# Designing a minibinder for a bacterial HAD hydrolase family protein

The target is a bacterial HAD hydrolase family protein.

Target sequence: MAHAAQSNGFPVDIALVVFDFDGVMTDNTVKVFADGNEYVEVNRSDGLGIDSLRKAGVPMMVLSTEQHPVVAARCAKLRLPCHQGIADKLEFLKEYLKNEGIAPEHVAYLGNDINDLACLSFVGFGVVVADAHQDVLPAADVVLTQKGGKGAVREFCDKLLAARHS

Starting binder: QLPGEMTDEDYDALYQKGFEAAKAYAEENGIDLTDEELAELIENFDDYSGDEELYAVYYQYQKAVAAENGRIIEERMNAAAQ

Structure prediction before any mutation:
Amino acid sequence: MAHAAQSNGFPVDIALVVFDFDGVMTDNTVKVFADGNEYVEVNRSDGLGIDSLRKAGVPMMVLSTEQHPVVAARCAKLRLPCHQGIADKLEFLKEYLKNEGIAPEHVAYLGNDINDLACLSFVGFGVVVADAHQDVLPAADVVLTQKGGKGAVREFCDKLLAARHS
Amino acid sequence: QLPGEMTDEDYDALYQKGFEAAKAYAEENGIDLTDEELAELIENFDDYSGDEELYAVYYQYQKAVAAENGRIIEERMNAAAQ
Repeated sequence: MAHAAQSNGFPVDIALVVFDFDGVMTDNTVKVFADGNEYVEVNRSDGLGIDSLRKAGVPMMVLSTEQHPVVAARCAKLRLPCHQGIADKLEFLKEYLKNEGIAPEHVAYLGNDINDLACLSFVGFGVVVADAHQDVLPAADVVLTQKGGKGAVREFCDKLLAARHS
Repeated sequence: QLPGEMTDEDYDALYQKGFEAAKAYAEENGIDLTDEELAELIENFDDYSGDEELYAVYYQYQKAVAAENGRIIEERMNAAAQ
């Protein structure tokens, strides 16, 4: 049991939330312009959820393999720490938590695909979006009802906040 | 405080770096944007997402922000390891 206290299936003792970007904050599609430039869409209401968790004192960050500058630009708008271009997310996360003295049991990780599987299994609270790849579902403690880029992050933030107030 | 966490002043500086880079690009390429129009583009790019020329300007904003974010995070994570 990674968590001793939960409300509505969400733990009350999360010390850090880690978001993947593609397929979590986006719907995992890109618009490709004629010149080869790429554009992704993001969900505006996620910012309200993130702001509410920040005000409640919940530390958050984005951890992404993606190198496109959209990740840092979106994170800056959300005022979230952004670790992008990270080739091995599990190696990074293990070292990060060790250095900060954060127990993995108190970490929530939101992901959607096979490259999240190691992180989802490592943390105490693995969360996947409604349209996550079928093969990561067994590693999730919770499967959200909303899809990536379509409200999943907002749903997570609302539910975590509600659990902490219960 | 998490390593790599930024203050409001840091995020404001990121925005300014991005704004300056986008403005310089627009000027170099003959794309007429007032400061107000550029700020509107940056804030609401989703409303302009079909415009390749405006996206090229917005991309310069993104690049500058990402570069400065990486620099600040690296600097602060190195300082935290001291």

All structures and outcomes here are computed rather than measured, with each change judged by how a model rates the predicted interface.

## Leucine 2 to tryptophan, tyrosine 55 to phenylalanine, isoleucine 73 to leucine

In the starting binder, loop residue Leu2 rests against target Pro59 and Tyr96. On helix 3, Tyr55 covers target Phe33, Asn37 and Tyr39 and hydrogen-bonds to the Glu38 backbone, while binder Ile73 meets target Cys82 and His83.

Computed binding is about unchanged, so the start remains the working design. Binder Trp2 lies against target Tyr96, Asn99 and Glu100. Binder Phe55 loses the hydrogen bond but keeps the packing, suggesting that the ring matters more than the hydroxyl.

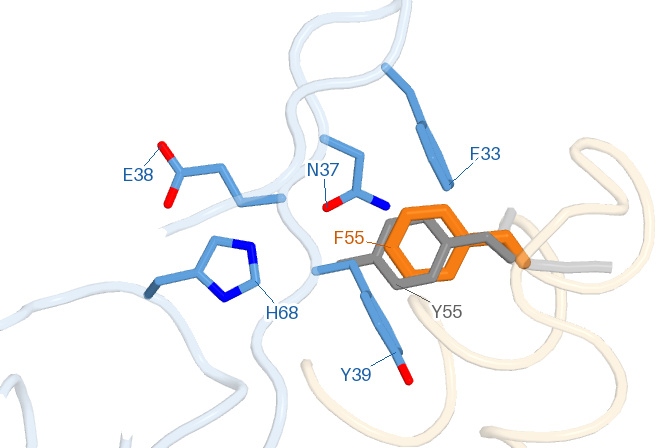
Tyrosine 55 to phenylalanine near target Phe33, Glu38 and Tyr39, with the old side chain gray, the new orange and target residues blue. Throughout, dashed lines are the polar contacts of just the one model drawn; the discussion ignores those that don't recur across predictions.

## Aspartate 8 to tyrosine, glutamate 43 to tyrosine, aspartate 46 to leucine

Binder Asp8 (helix 1) and Glu43 (helix 2) form salt bridges and backbone hydrogen bonds with target Arg79 and Lys77, respectively. Loop residue Asp46 hydrogen-bonds to target Tyr39.

This design is far inferior by the score, and the model cannot place it reliably. Removing three acids, two of them paired with positive charges, probably costs electrostatic attraction.

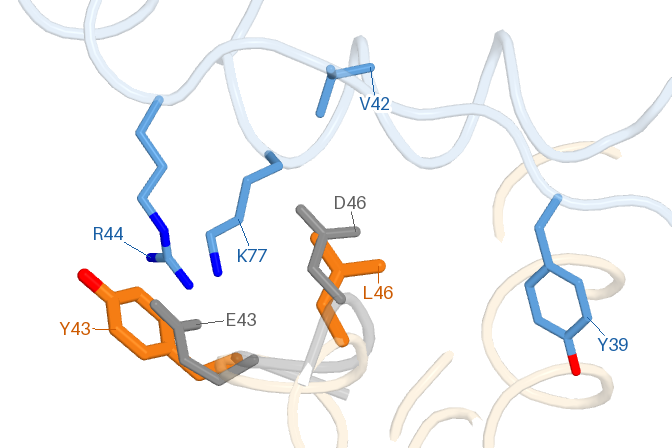
Aspartate 46 to leucine and glutamate 43 to tyrosine, with target Tyr39, Arg44 and Lys77.

## Aspartate 8 to glutamate, tyrosine 55 to serine, methionine 77 to leucine

Binder Asp8 pairs with target Arg79, Tyr55 covers the patch around target Phe33, and Met77 (helix 3) grazes target His83 and Tyr96.

The predicted effect is negative. Binder Glu8 keeps its salt bridge and Leu77 reaches target Phe92 and Tyr96, but Ser55 hardly contacts its patch. Losing the ring is a plausible cause, although binder Asp12 also loses its bridge to target Arg79.

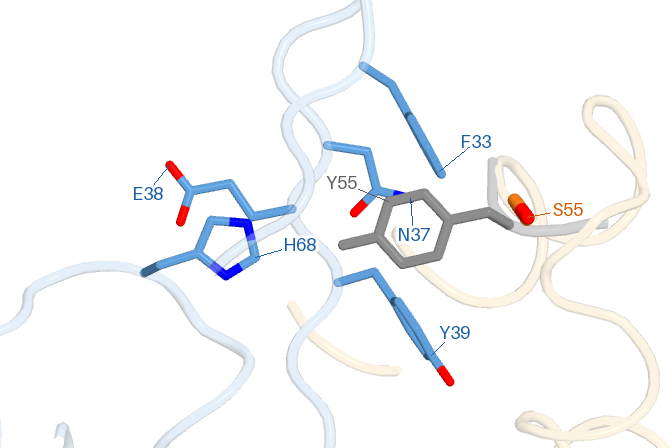
Tyrosine 55 to serine, with target Phe33, Asn37 and Tyr39.

## Aspartate 47 to serine, tyrosine 59 to isoleucine, isoleucine 73 to tryptophan

Loop residue Asp47 brushes target Arg44. On helix 3, Tyr59 lies against target His68 and Pro69, and Ile73 against target Cys82 and His83.

The design is about level by the score and is not kept. Binder Ile59 makes only glancing contacts, while Trp73 covers target Pro81 and His83. Either these positions are tolerant or the effects cancel.

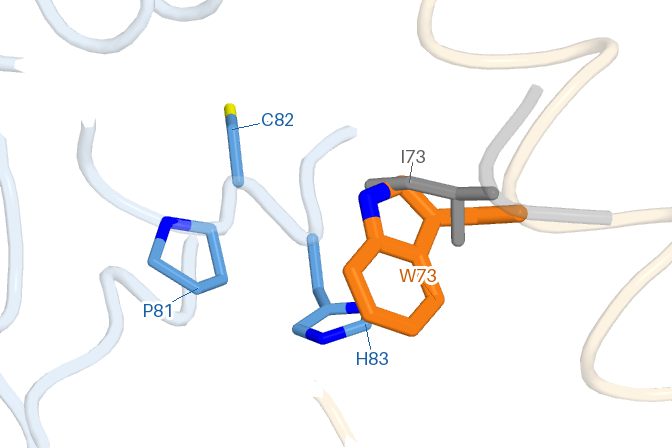
Isoleucine 73 to tryptophan, with target Pro81, Cys82 and His83.

## Leucine 2 to tryptophan, glutamate 43 to tyrosine, tyrosine 61 to leucine

Binder Leu2 touches target Pro59 and Tyr96, Glu43 pairs with target Lys77, and Tyr61 (helix 3) skims target Ala73.

By the model, this design is much less likely to bind, and no dependable pose emerges. Binder Trp2 is tolerated in the first design, so suspicion falls on Tyr43, now in two large losses, though Leu61 may contribute.

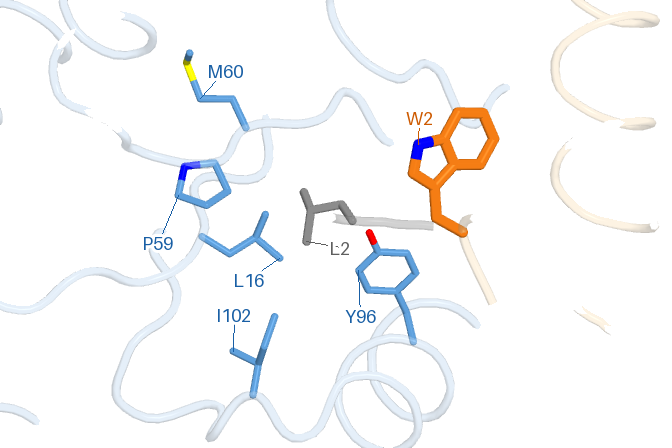
Leucine 2 to tryptophan, overlaid on the working design's pose near target Leu16, Pro59 and Tyr96.

## Aspartate 12 to histidine, glutamate 52 to valine, lysine 63 to tyrosine

Binder Asp12 (helix 1) bridges to target Arg79. On helix 3, Glu52 touches target Phe33 near the like-charged Asp35, and binder Lys63 grazes target Pro69.

Computed binding goes down sharply. All three new residues make only faint contact, and binder Asp8 loses its backbone hydrogen bond to target Arg79. Loosening these contacts apparently outweighs any relief of charge repulsion.

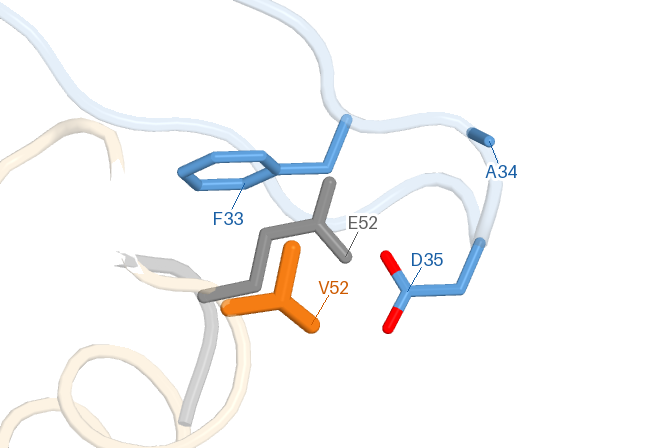
Glutamate 52 to valine, with target Phe33 and Asp35.

## Tyrosine 11 to proline, glutamate 43 to arginine, isoleucine 73 to valine

Binder Tyr11 (helix 1) sits on target Ala76 and Arg79 and hydrogen-bonds to the Leu80 backbone. Binder Glu43 pairs with target Lys77, and Ile73 meets target Cys82 and His83.

The predicted effect is strongly negative, leaving the binder's placement uncertain. Proline may disrupt helix 1, and arginine may repel target Lys77; either could account for the loss.

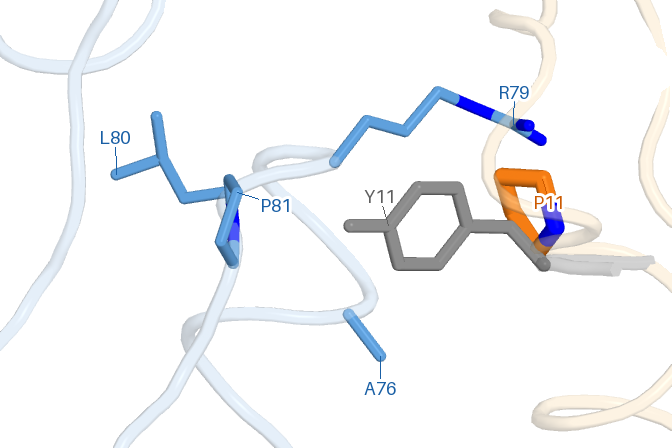
Tyrosine 11 to proline, overlaid on the working design's pose near target Ala76, Arg79 and Leu80.

## Aspartate 47 to asparagine, glutamine 62 to tryptophan, asparagine 69 to methionine

Binder Asp47 brushes target Arg44. On helix 3, Gln62 fits against target Pro69, Val70 and Ala73, while binder Asn69 touches target Ala72 and hydrogen-bonds to the Cys82 backbone.

These replacements are expected to hurt badly, and the model settles on no clear arrangement. Tryptophan may be too bulky here, and methionine's side chain cannot reproduce the amide's hydrogen bonding.

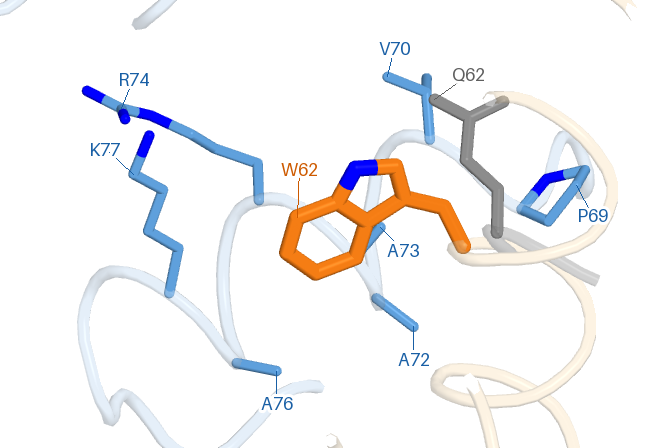
Glutamine 62 to tryptophan, overlaid on the working design's pose near target Pro69, Val70 and Ala73.

## Methionine 6 to leucine, asparagine 69 to tyrosine, methionine 77 to phenylalanine

Binder Met6, in the first loop, has no stable partner. Asn69 engages target Ala72 and Cys82, and binder Met77 grazes target His83 and Tyr96.

The design is inferior by the score. Binder Tyr69 still hydrogen-bonds to target Cys82, but Phe77 has no lasting contact and Ile73 comes off target His83. The larger rings may shift this end of helix 3.

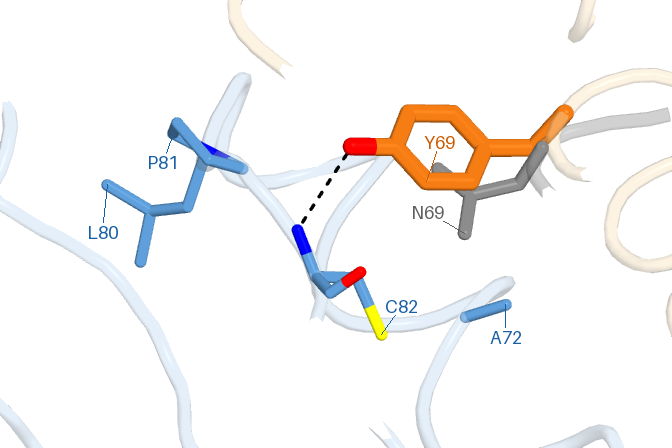
Asparagine 69 to tyrosine, with target Ala72 and Cys82.

## Proline 3 to lysine, leucine 14 to methionine, glutamine 62 to methionine

Loop residue Pro3 contacts target Tyr96 and Glu100. Binder Leu14 (helix 1) skims target Ala76, and Gln62 covers target Pro69, Val70 and Ala73.

Computed binding goes up, and this becomes the working design. With Lys3, the backbone hydrogen bond moves from target Tyr96 to Glu100, while binder Met14 stays peripheral. Binder Met62 covers the same nonpolar patch, which plausibly suits it better than an amide, though its effect is not isolated.

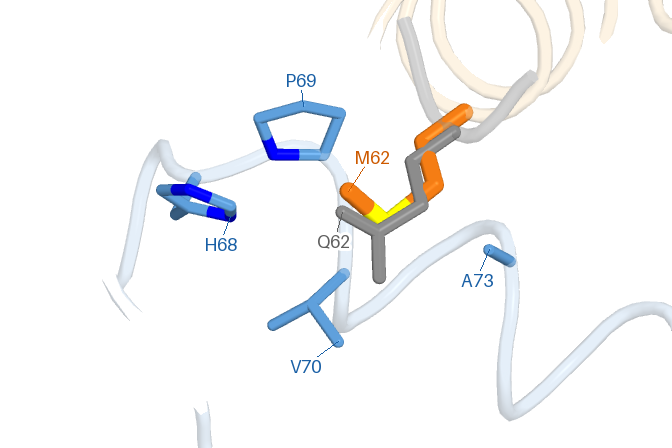
Glutamine 62 to methionine, with target Pro69, Val70 and Ala73.

## Tyrosine 15 to glutamate, aspartate 46 to glutamate, isoleucine 73 to threonine

Binder Tyr15 (helix 1) has no regular partner, Asp46 now bridges to target Arg44, and Ile73 touches target His83.

The predicted effect is neutral, so the working design stands. Binder Glu15 and Thr73 make light contacts, and both Glu46 and Glu43 are left without salt bridges. The contacts do not explain why this costs so little.

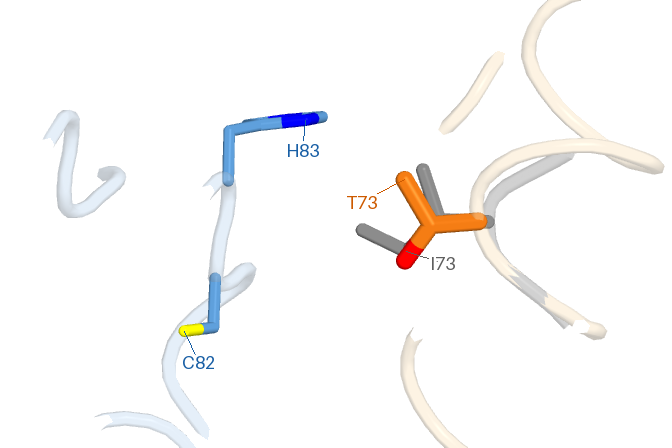
Isoleucine 73 to threonine, with target Cys82 and His83.

## Methionine 14 to leucine, serine 49 to alanine, methionine 62 to glutamate

Binder Met14 skims target Ala76, loop residue Ser49 rests on target Tyr39, and Met62 covers target Pro69, Val70 and Ala73.

The model finds this design less likely to bind. All three positions keep their partners, so the likeliest reason is chemical: glutamate must shed water to put its charge against a nonpolar surface.

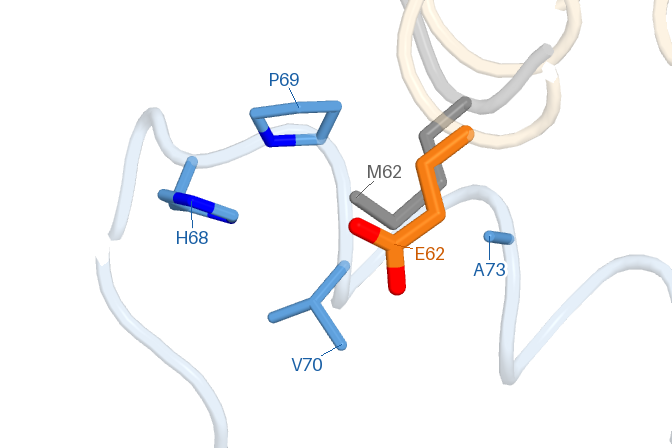
Methionine 62 to glutamate, with target Pro69, Val70 and Ala73.

## Methionine 6 to proline, alanine 13 to glutamine, aspartate 46 to glutamate

Neither binder Met6 nor Ala13 (helix 1) consistently touches the target, while Asp46 pairs with target Arg44.

The result is superior by the score and becomes the working design. Binder Glu46 keeps the bridge this time, though Glu43 loses its own. Pro6 and Gln13 gain no partners, but binder Gly4 now hydrogen-bonds to target Glu100, and Glu5 reaches target Pro81 and His83. Proline may stiffen the loop in a useful shape.

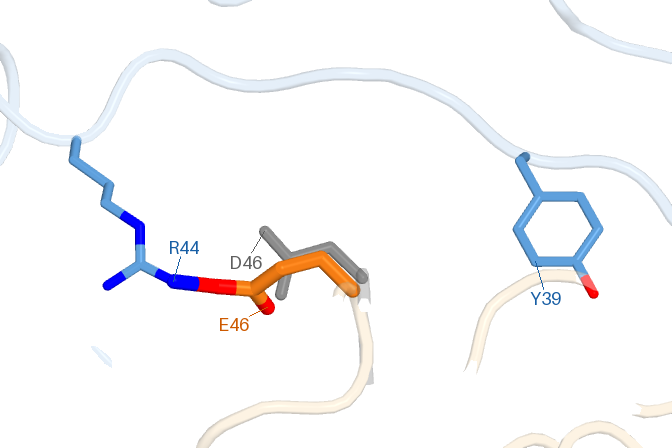
Aspartate 46 to glutamate, with target Tyr39 and Arg44.

## Glutamate 5 to alanine, isoleucine 73 to threonine, arginine 76 to leucine

Loop residue Glu5 touches target Pro81 and hydrogen-bonds to His83 and Tyr96. Binder Ile73 also meets target His83, while Arg76 (helix 3) has no stable partner.

The replacements are expected to help, and all three carry forward. Binder Ala5 only brushes target Pro81, and Thr73 stays on target His83. Binder Pro6, Asn69 and Met77 now settle against target Pro81, Ala72 and Tyr96, respectively, perhaps because the smaller side chains leave room.

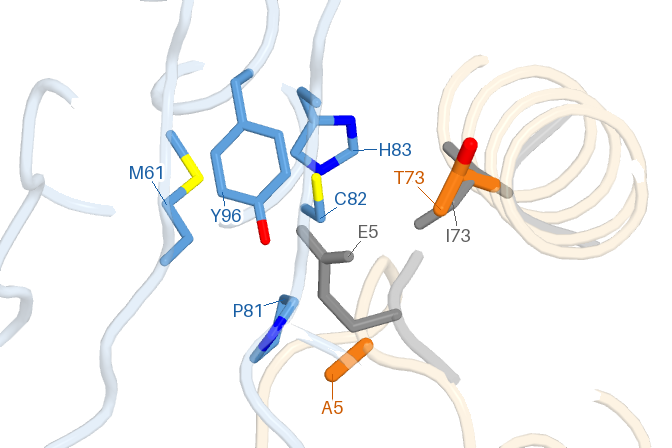
Glutamate 5 to alanine and isoleucine 73 to threonine, with target Pro81, His83 and Tyr96.

## Glycine 4 to threonine, glutamate 40 to aspartate, serine 49 to alanine

Loop residue Gly4 makes a backbone hydrogen bond to target Glu100. Binder Glu40 (helix 2) lacks a consistent contact, and Ser49 rests on target Tyr39.

Computed binding holds about steady, and the working design stays. Binder Thr4 adds hydrogen bonds to target Tyr96 and Glu100, and binder Ala49 keeps its packing. The new bonds may merely replace bonds to water.

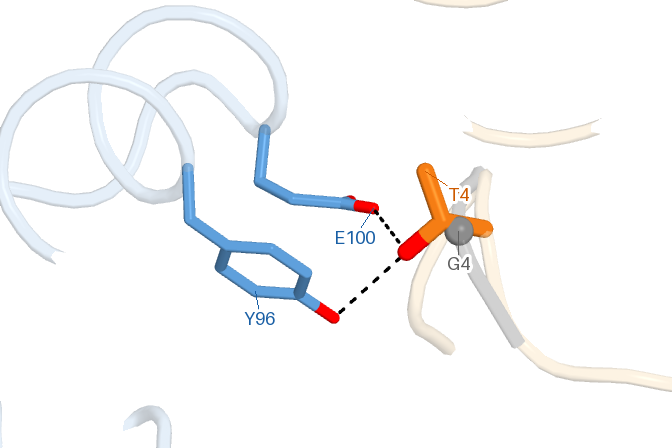
Glycine 4 to threonine, with target Tyr96 and Glu100.

## Aspartate 47 to glutamate, tyrosine 59 to valine, asparagine 69 to tyrosine

Binder Asp47 now has no regular partner, Tyr59 lies on target His68 and Pro69, and binder Asn69 engages target Ala72 and Cys82.

This design is far inferior by the score. Binder Tyr69 adds contacts with target Cys75, Ala76, Leu80 and Pro81, but binder Val59 trades its partners for target Asn37, and Thr73 leaves target His83. Both designs with Tyr69 lose that last contact, suggesting the ring displaces helix 3, though losing binder Tyr59 may also matter.

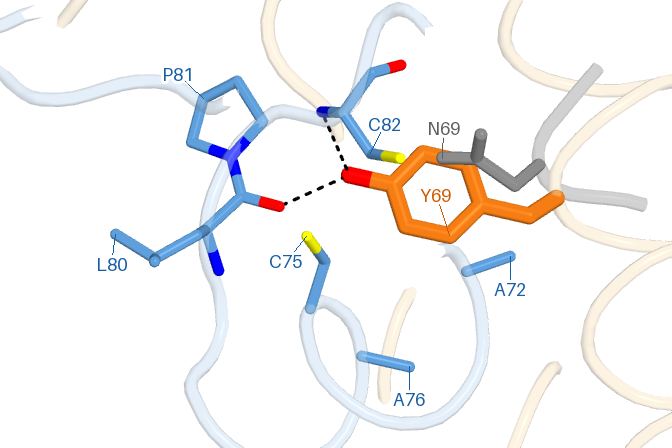
Asparagine 69 to tyrosine, with target Ala72, Cys75, Pro81 and Cys82.

## What this target wants from a binder

The best design is the working design completed by alanine 5, threonine 73 and leucine 76. It also carries Lys3, Pro6, Gln13, Met14, Glu46 and Met62, and is far superior to the start by the score.

Final binder: QLKGAPTDEDYDQMYQKGFEAAKAYAEENGIDLTDEELAELIENFEDYSGDEELYAVYYQYMKAVAAENGRITEELMNAAAQ

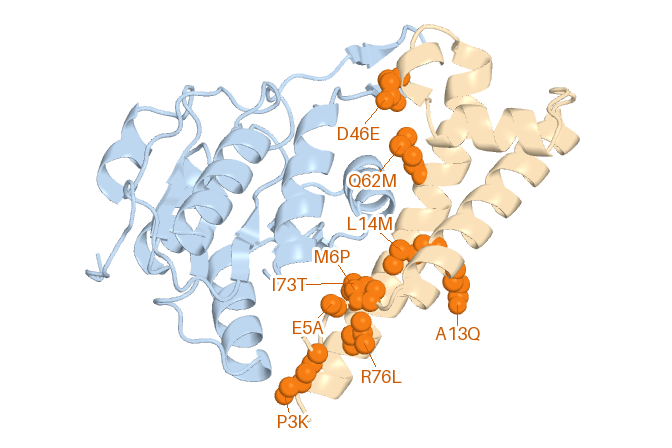
The final complex, with the target pale blue, the binder pale orange and side chains that differ from the start as orange spheres.

The predictions favor acids at binder positions 8 and 12 facing target Arg79, with binder Tyr11 packed alongside, and an acid at 46 near target Arg44. Binder Glu43 looks worth keeping: every design replacing it fares far worse, although always with other replacements, and the best design lacks its salt bridge.

Along helix 3, they favor an aromatic ring at 55 against target Phe33 and Tyr39, methionine at 62 on target Pro69, Val70 and Ala73, and a compact asparagine at 69 bonding to the target's Cys82 backbone. Binder Tyr59 and Met77 extend the packing, while position 73 accepts varied side chains. The first loop does well with alanine at 5, proline at 6 and backbone hydrogen bonds to target Glu100.

The predictions argue against proline at binder position 11, a small residue at 55, charge or great bulk at 62, and tyrosine at 69. Each preference is inferred from grouped replacements, and extra contacts alone do not ensure better computed binding.